User: The target is a thioredoxin from the Terrabacteria group, and the binder is a nanobody.

Target sequence: MDLKNIENSNINLILEKNKVIILEFYTAWCPTCKMVAMALEEFEENHPEVFVLQVNADEFKDIANIYKVRTAPTILFIYHSNIYESHQGFIDVEELEEIINRIPKE

Starting nanobody: QVQLVEYGGGSVQAGGYLRLSCVASGSISSIFIMGWYRQAPGKERELVASILDSGSTYYADSVKGRFTISRDNAKNTVYLQMNSLKPEDTAVYYCAADLSRYPNELYWGQGTQVTVSS

Structure prediction before any mutation:
Amino acid sequence: MDLKNIENSNINLILEKNKVIILEFYTAWCPTCKMVAMALEEFEENHPEVFVLQVNADEFKDIANIYKVRTAPTILFIYHSNIYESHQGFIDVEELEEIINRIPKE
Amino acid sequence: QVQLVEYGGGSVQAGGYLRLSCVASGSISSIFIMGWYRQAPGKERELVASILDSGSTYYADSVKGRFTISRDNAKNTVYLQMNSLKPEDTAVYYCAADLSRYPNELYWGQGTQVTVSS
């Protein structure tokens, strides 16, 4: 899901309602970001317990600054509203699986 | 320094085909991702297709099934086979490359014109 399509761009509500979130920051001029988006789409199909949120870092600069995002793509793994792990650059489905599987299941 | 040069643009009738190539030169050990953008008059530049060094590909929905991206890693060259061309495909096509999976500055070609007549 892209933050631009969420009512009032309310990221705080998403953080409150979802235990496990993948937060991906992208830009329009980033071919690697499209590859990550494809990996996230494939990942989502098999992981309904994980909320995938995509944020255009140029449109939402204040949010990118809050999370200290300086490069794209940047992928944040969030557990109970806190950053569990941060990844910069390309990531594939296998790597997404590995990181998510490390997050506590309870 | 890295330079990208596009080849193979031109004019073709609707339903026709063209093959673009882009050659990267300079101080290059490897290229992580290569891709094609296009810009039509009055529109923003859009990503058409991209390909990783591994061979994994992305295609914009507007070109899926008609365009095929491929690369020759030994020659630092990316290709775009464009089939079933439509007037809507008329644009300047730009090659882009990023050398590393860690985000860095993109290299861009100067562009090549593709014109599709009805």

Where does the nanobody sit?

Advisor: Every structure and outcome here is a computed prediction, with no binding measured. Numbering runs sequentially along each chain, not by an antibody scheme. The site includes the target's loop residues Trp29 and Phe90 and a helix bearing Pro31, Lys34, Met35 and Met38. The nanobody's framework covers Trp29, while its CDR loops meet the helix and Phe90.

User: With that design as the baseline, which way does affinity shift on changing binder tyrosine 58 to asparagine and leucine 106 to tryptophan?

Advisor: Downward; predicted affinity drops. Tyr58 in CDR2 rests against target Lys34, Met35 and Met38, and Leu106 in CDR3 against target Pro31. The mutant has no reliable placement, and neither change can be blamed alone.

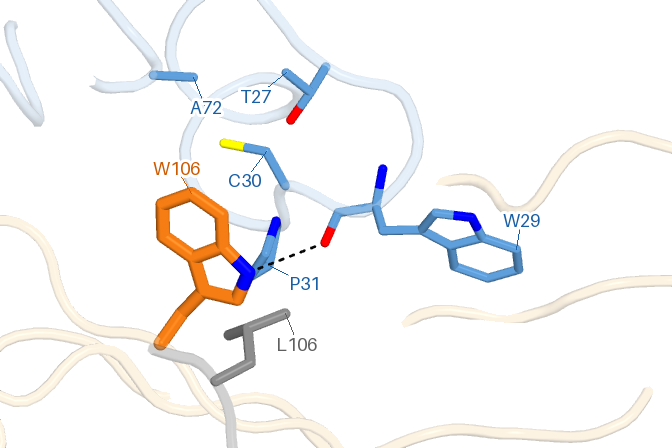
Leucine 106 to tryptophan near target Trp29 and Pro31, with the old side chain gray, the new one orange and target residues blue. In every panel, a dashed line is a polar contact in that particular model; only those that persist from model to model count as bonds in the text.

User: If the binder carried isoleucine 51 to tryptophan and arginine 101 to tyrosine, would binding strengthen?

Advisor: No, it is predicted to weaken greatly, with no dependable pose. Ile51 in CDR2 only grazes target Met35, but Arg101 in CDR3 hydrogen-bonds to the target's Phe90 backbone and pairs with its Glu95. Losing that charge may hurt, as may the added bulk at 51.

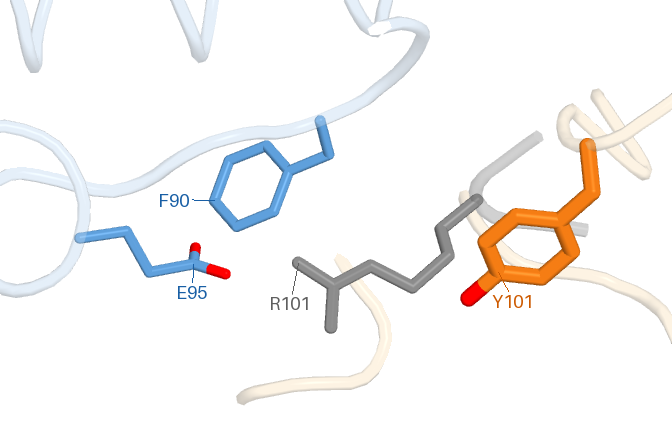
Arginine 101 to tyrosine, overlaid on the baseline pose, with target Phe90 and Glu95.

User: Is the tyrosine 58 to alanine mutant an improvement over the baseline?

Advisor: No, it is a large predicted step backward, and its placement is uncertain. A methyl group probably cannot replace the ring's packing against target Lys34, Met35 and Met38.

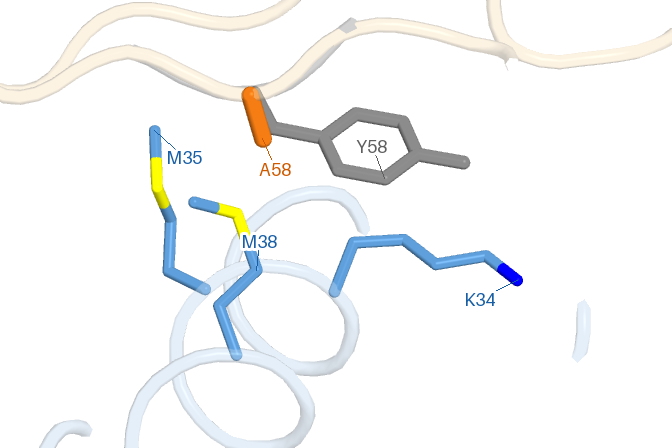
Tyrosine 58 to alanine, overlaid on the baseline pose, with target Lys34, Met35 and Met38.

User: Weaker or stronger: serine 50 to leucine?

Advisor: Stronger, as modelled, and this becomes the baseline. Ser50 in CDR2 hardly reaches the target, whereas leucine nestles against its Pro31, Lys34 and Met35, plausibly filling a nonpolar gap. Among other adjustments, binder Asp98 gains a hydrogen bond to target Thr32, and binder Tyr58 leaves target Met35.

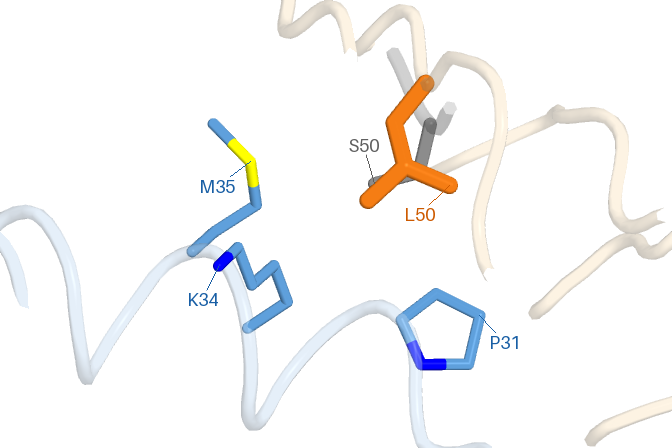
Serine 50 to leucine, with target Pro31, Lys34 and Met35.

User: Predict how isoleucine 33 to valine shifts affinity.

Advisor: In neither direction; predicted affinity is about unchanged. In CDR1, valine keeps isoleucine's contact with target Pro31 but loses Thr32, suggesting that this second contact adds little. The baseline keeps isoleucine.

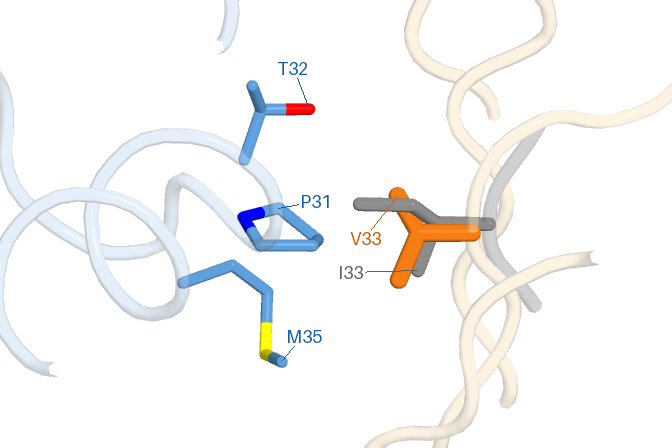
Isoleucine 33 to valine, with target Pro31, Thr32 and Met35.

User: Would arginine 101 to aspartate with tyrosine 102 to serine strengthen binding?

Advisor: No, it is expected to weaken instead. Binder Arg101 pairs backbones with target Phe90, and binder Tyr102 hydrogen-bonds to target Gln88. Both shorter replacements only skim the surface, which probably loosens CDR3's hold.

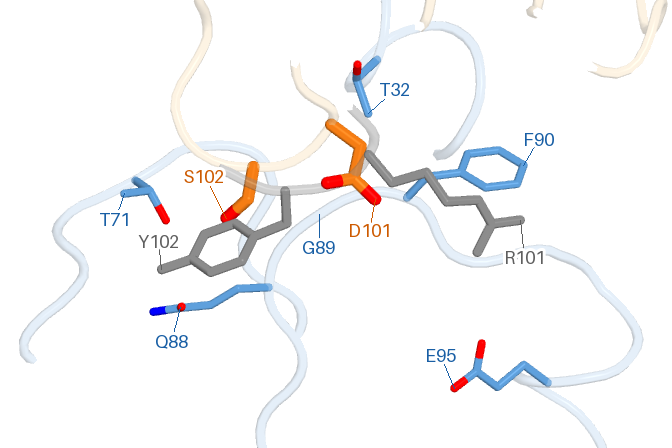
Arginine 101 to aspartate and tyrosine 102 to serine, with target Gln88, Gly89, Phe90 and Glu95.

User: Does serine 56 to arginine with leucine 106 to valine improve on the baseline?

Advisor: Yes, it is a predicted improvement, and both changes carry forward. Ser56 in CDR2 has no lasting contact, while arginine reaches target Met35 and forms a salt bridge with Glu42. Valine, like leucine, touches target Pro31. Binder Pro103 also takes over Tyr102's packing on target Gln88 and Gly89. The new charge pair may help, but its effect is not isolated.

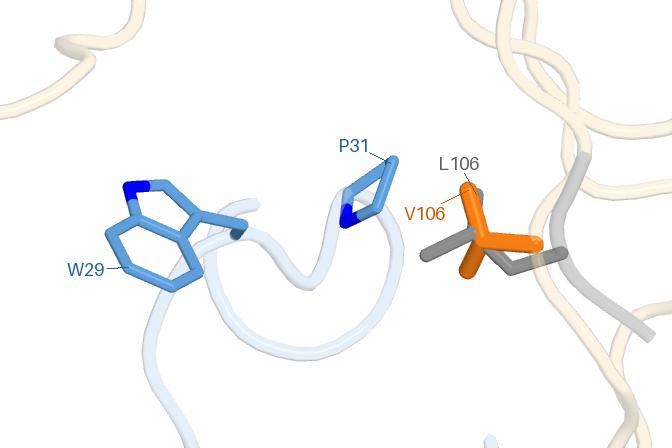
Leucine 106 to valine, with target Trp29 and Pro31.

User: Weaker or stronger: leucine 50 to tyrosine?

Advisor: Much weaker, by prediction. Tyrosine keeps target Met35 but trades Pro31 and Lys34 for Phe90. The nanobody shifts, and its Tyr37 leaves target Trp29. The ring seems too large for leucine's space.

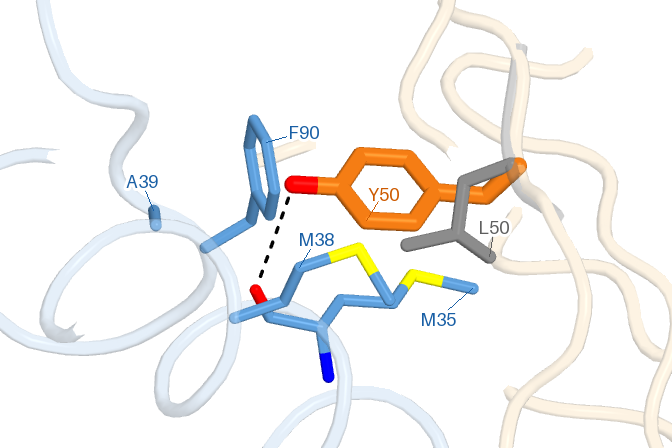
Leucine 50 to tyrosine, with the old binder overlaid on the new pose, near target Met35, Met38 and Phe90.

User: Which way does affinity move with leucine 50 to lysine and tyrosine 58 to phenylalanine?

Advisor: Sharply downward in the prediction, with no trustworthy pose. Lysine brings charge where leucine covers target Pro31, Lys34 and Met35, and phenylalanine lacks the hydroxyl for tyrosine's hydrogen bond to Lys34. Either could contribute.

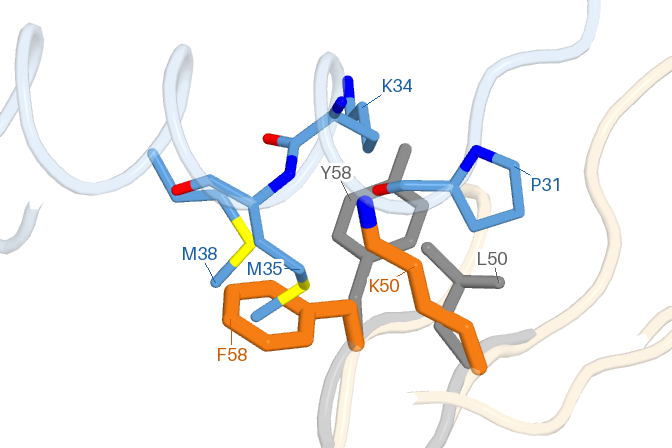
Leucine 50 to lysine and tyrosine 58 to phenylalanine, overlaid on the baseline pose, with target Pro31, Lys34, Met35 and Met38.

User: If the binder carried tyrosine 58 to asparagine and aspartate 98 to glutamate, would binding strengthen?

Advisor: Yes, it is predicted to strengthen, and both join the baseline. Tyr58 bonds to target Lys34 and touches Met38; asparagine bonds to the Lys34 backbone and touches Met35 and Met38. In CDR3, the longer glutamate keeps aspartate's hydrogen bond to target Thr32, adds one to its backbone and meets Pro31. Neither earns sole credit. Asn58 also appears in the poorer mutant with Trp106, so context probably matters.

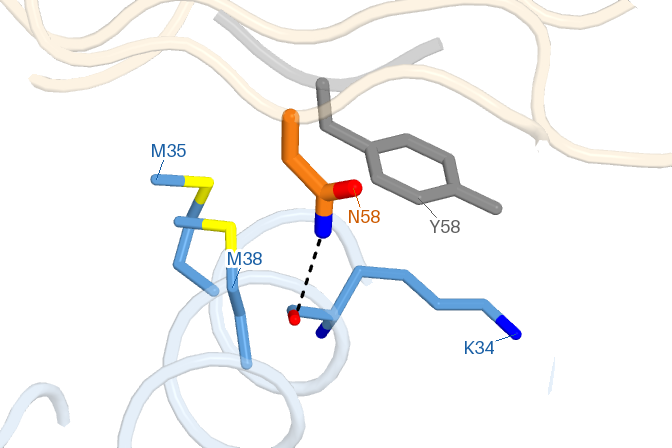
Tyrosine 58 to asparagine, with target Lys34, Met35 and Met38.

User: Is alanine 96 to isoleucine an improvement?

Advisor: No, it is a predicted step backward. At the base of CDR3, alanine just brushes target Pro31, while isoleucine presses against it. That added contact does not explain the decline.

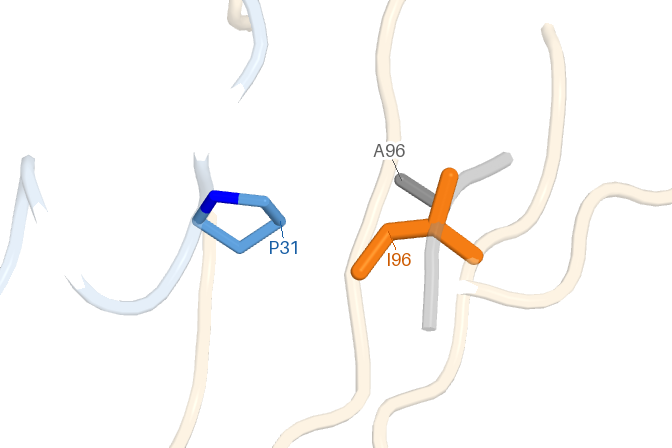
Alanine 96 to isoleucine, with target Pro31.

User: Weaker or stronger: leucine 50 to tyrosine on this baseline?

Advisor: Weaker, as computed. Tyrosine gains target Met38, Phe90 and a hydrogen bond to Asp92, but abandons Pro31 and Lys34. The nanobody moves again, losing framework contacts with target Trp29, which may outweigh the gains.

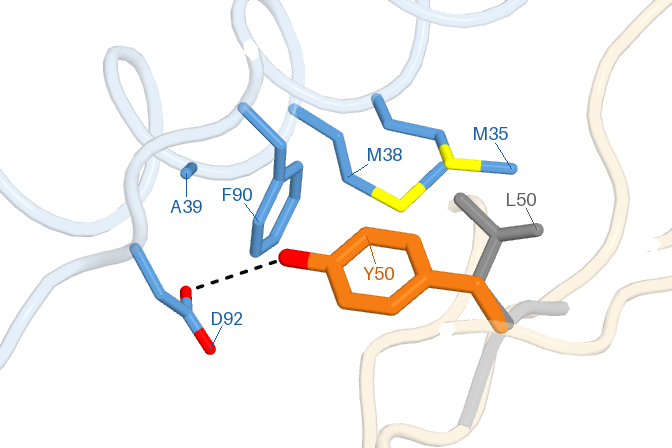
Leucine 50 to tyrosine, with the old binder overlaid on the new pose, near target Met35, Phe90 and Asp92.

User: Predict the affinity shift for leucine 50 to serine with arginine 101 to lysine.

Advisor: Steeply downward, in a prediction that leaves the pose unresolved. Serine presumably reopens the gap over target Pro31, Lys34 and Met35. Lysine stays positive but may not reproduce arginine's fit against target Phe90 and Glu95.

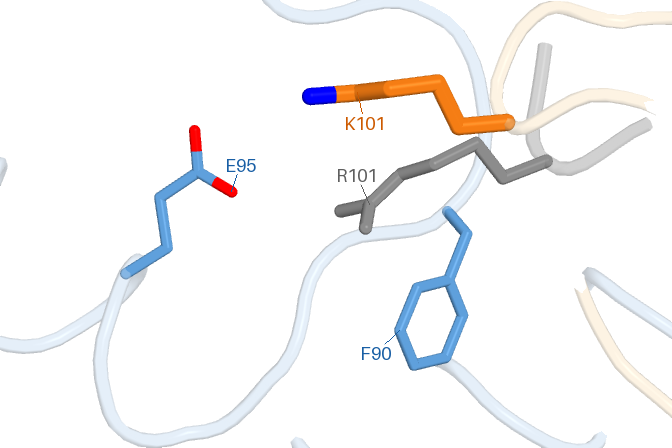
Arginine 101 to lysine, with target Phe90 and Glu95.

User: Would phenylalanine 32 to tyrosine make binding stronger?

Advisor: No, it is expected to become far weaker. Either ring in CDR1 touches target Phe90, but binder Arg101 loses its packing there and its salt bridge to target Glu95. The added hydroxyl may unsettle that arginine.

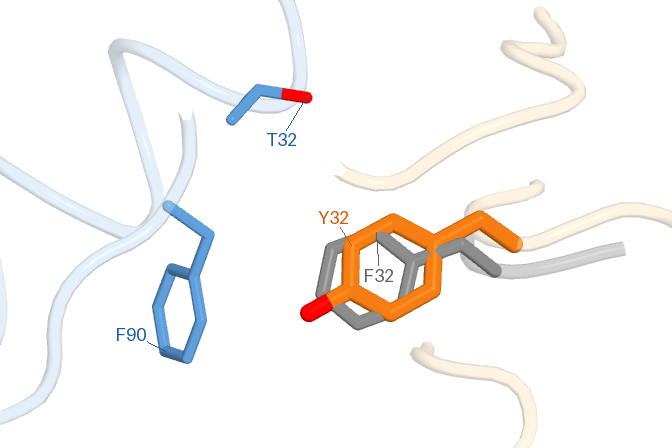
Phenylalanine 32 to tyrosine, with target Thr32 and Phe90.

User: Is leucine 52 to arginine with tyrosine 102 to arginine an improvement?

Advisor: No, it is a large predicted setback. Position 52 in CDR2 still touches target Met35 and Phe90, while 102 loses its faint contacts. Binder Arg101's backbone bond to target Phe90 disappears, as does binder Leu50's contact with target Met35. Charge may suit this greasy patch poorly, though the changes are not separated.

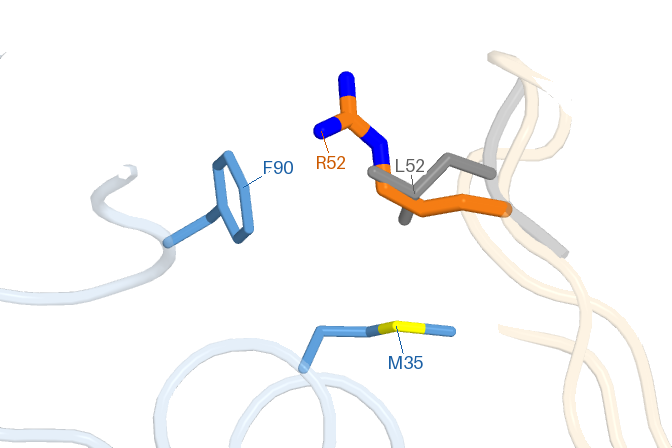
Leucine 52 to arginine, with target Met35 and Phe90.

User: Weaker or stronger: arginine 56 to tyrosine with glutamate 98 to tryptophan?

Advisor: Far weaker, as modelled, with no convincing placement. Tyrosine cannot form arginine's salt bridge to target Glu42, and tryptophan is unlikely to replace glutamate's hydrogen bonds to target Thr32. Either loss could matter.

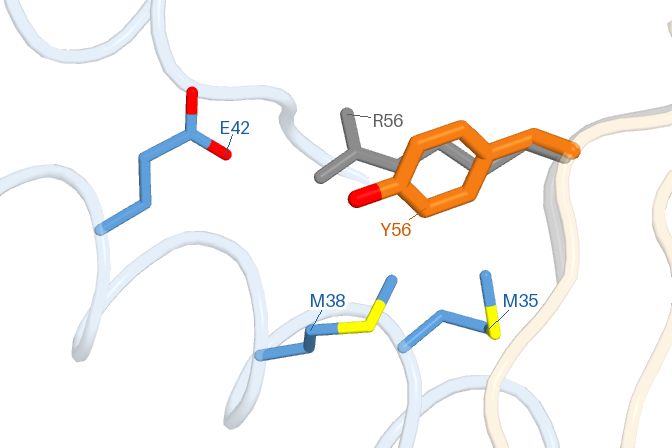
Arginine 56 to tyrosine, overlaid on the baseline pose, with target Met35, Met38 and Glu42.

User: Which way does affinity go with phenylalanine 32 to leucine and glutamate 98 to threonine?

Advisor: Downward; predicted affinity drops greatly. Leucine still touches target Phe90 and threonine target Pro31, but glutamate's bonds to Thr32 vanish. Binder Arg101 also lets go of target Phe90 and Glu95, so the pair seems to disturb both anchors.

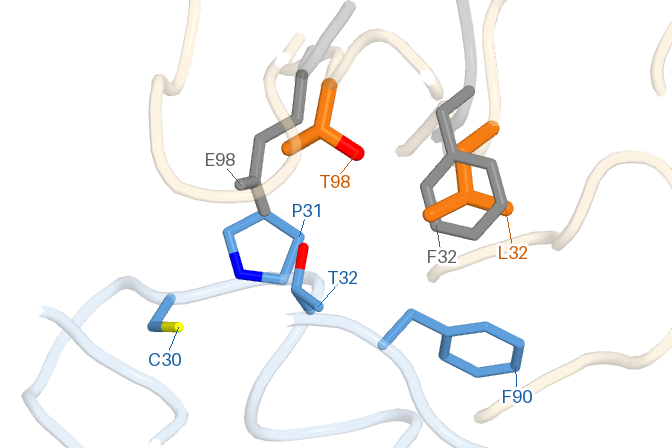
Phenylalanine 32 to leucine and glutamate 98 to threonine, with target Pro31, Thr32 and Phe90.

User: If the binder carried proline 103 to valine, would binding strengthen?

Advisor: No, it is predicted to weaken. Proline lies against target Thr71, Gln88 and Gly89, whereas valine finds no stable contact, and binder Arg101 loses its salt bridge. Proline's rigid ring may hold CDR3 in shape.

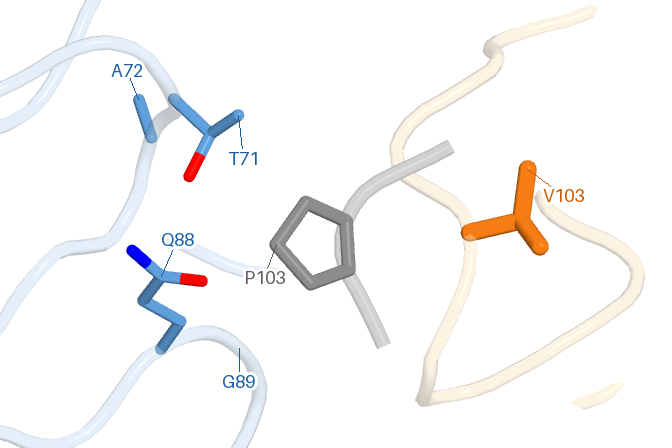
Proline 103 to valine, with target Thr71, Gln88 and Gly89.

User: Does phenylalanine 32 to tryptophan with leucine 50 to glycine improve on the baseline?

Advisor: No, it is a large predicted step backward, without a reliable pose. Glycine removes the side chain covering target Pro31, Lys34 and Met35, and tryptophan may crowd phenylalanine's place beside target Phe90.

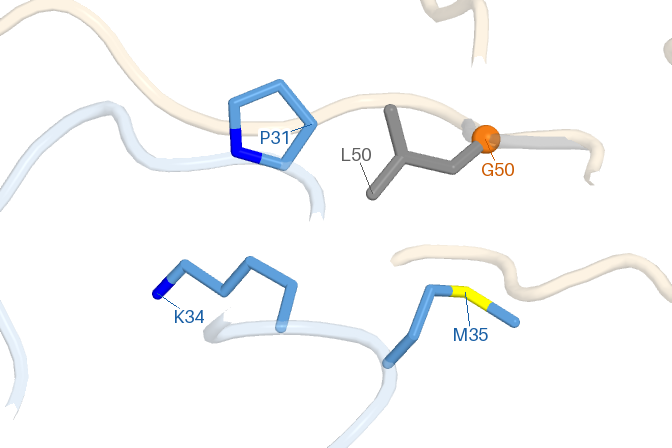
Leucine 50 to glycine, overlaid on the baseline pose, with target Pro31, Lys34 and Met35.

User: Which design comes out best overall?

Advisor: The one combining serine 50 to leucine, serine 56 to arginine, tyrosine 58 to asparagine, aspartate 98 to glutamate and leucine 106 to valine. It is predicted to bind far better than the start, with a confidently modelled interface.

Its sequence: QVQLVEYGGGSVQAGGYLRLSCVASGSISSIFIMGWYRQAPGKERELVALILDSGRTNYADSVKGRFTISRDNAKNTVYLQMNSLKPEDTAVYYCAAELSRYPNEVYWGQGTQVTVSS

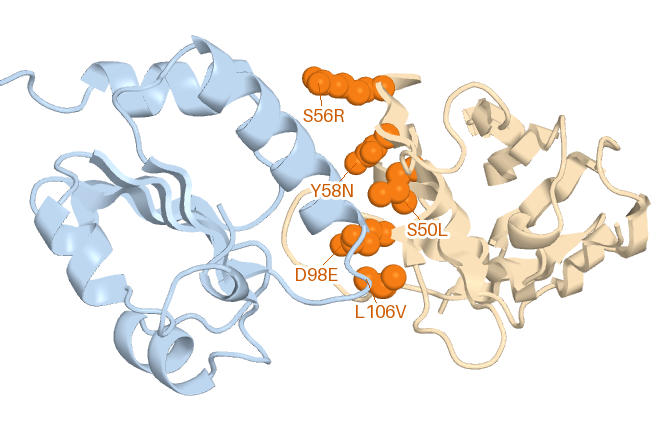
The whole final complex, with the target pale blue, the binder pale orange and side chains that differ from the start as orange spheres.

User: What does this target want from a binder?

Advisor: The predictions favor a snug nonpolar center: binder Leu50 over target Pro31, Lys34 and Met35, binder Leu52 and Phe32 against target Phe90, and framework Tyr37, Arg45 and Trp108 around target Trp29.

Around it, they favor polar side chains with the reach to find a partner. Binder Arg56, Glu98 and Arg101 meet target Glu42, Thr32 and Glu95 respectively, and binder Asn58 bonds to the target's Lys34 backbone, though support for these comes from paired changes. CDR3 appears to benefit from proline at 103 and from backbone pairing with target Phe90, while valine suffices at binder positions 33 and 106.

They disfavor tyrosine at binder positions 32 and 50, isoleucine at 96 and alanine at 58. Less directly, they also warn against shrinking 50 or putting charge at 50 or 52. New contacts seem to be a poor trade when they displace the binder from the target's Trp29 and Pro31.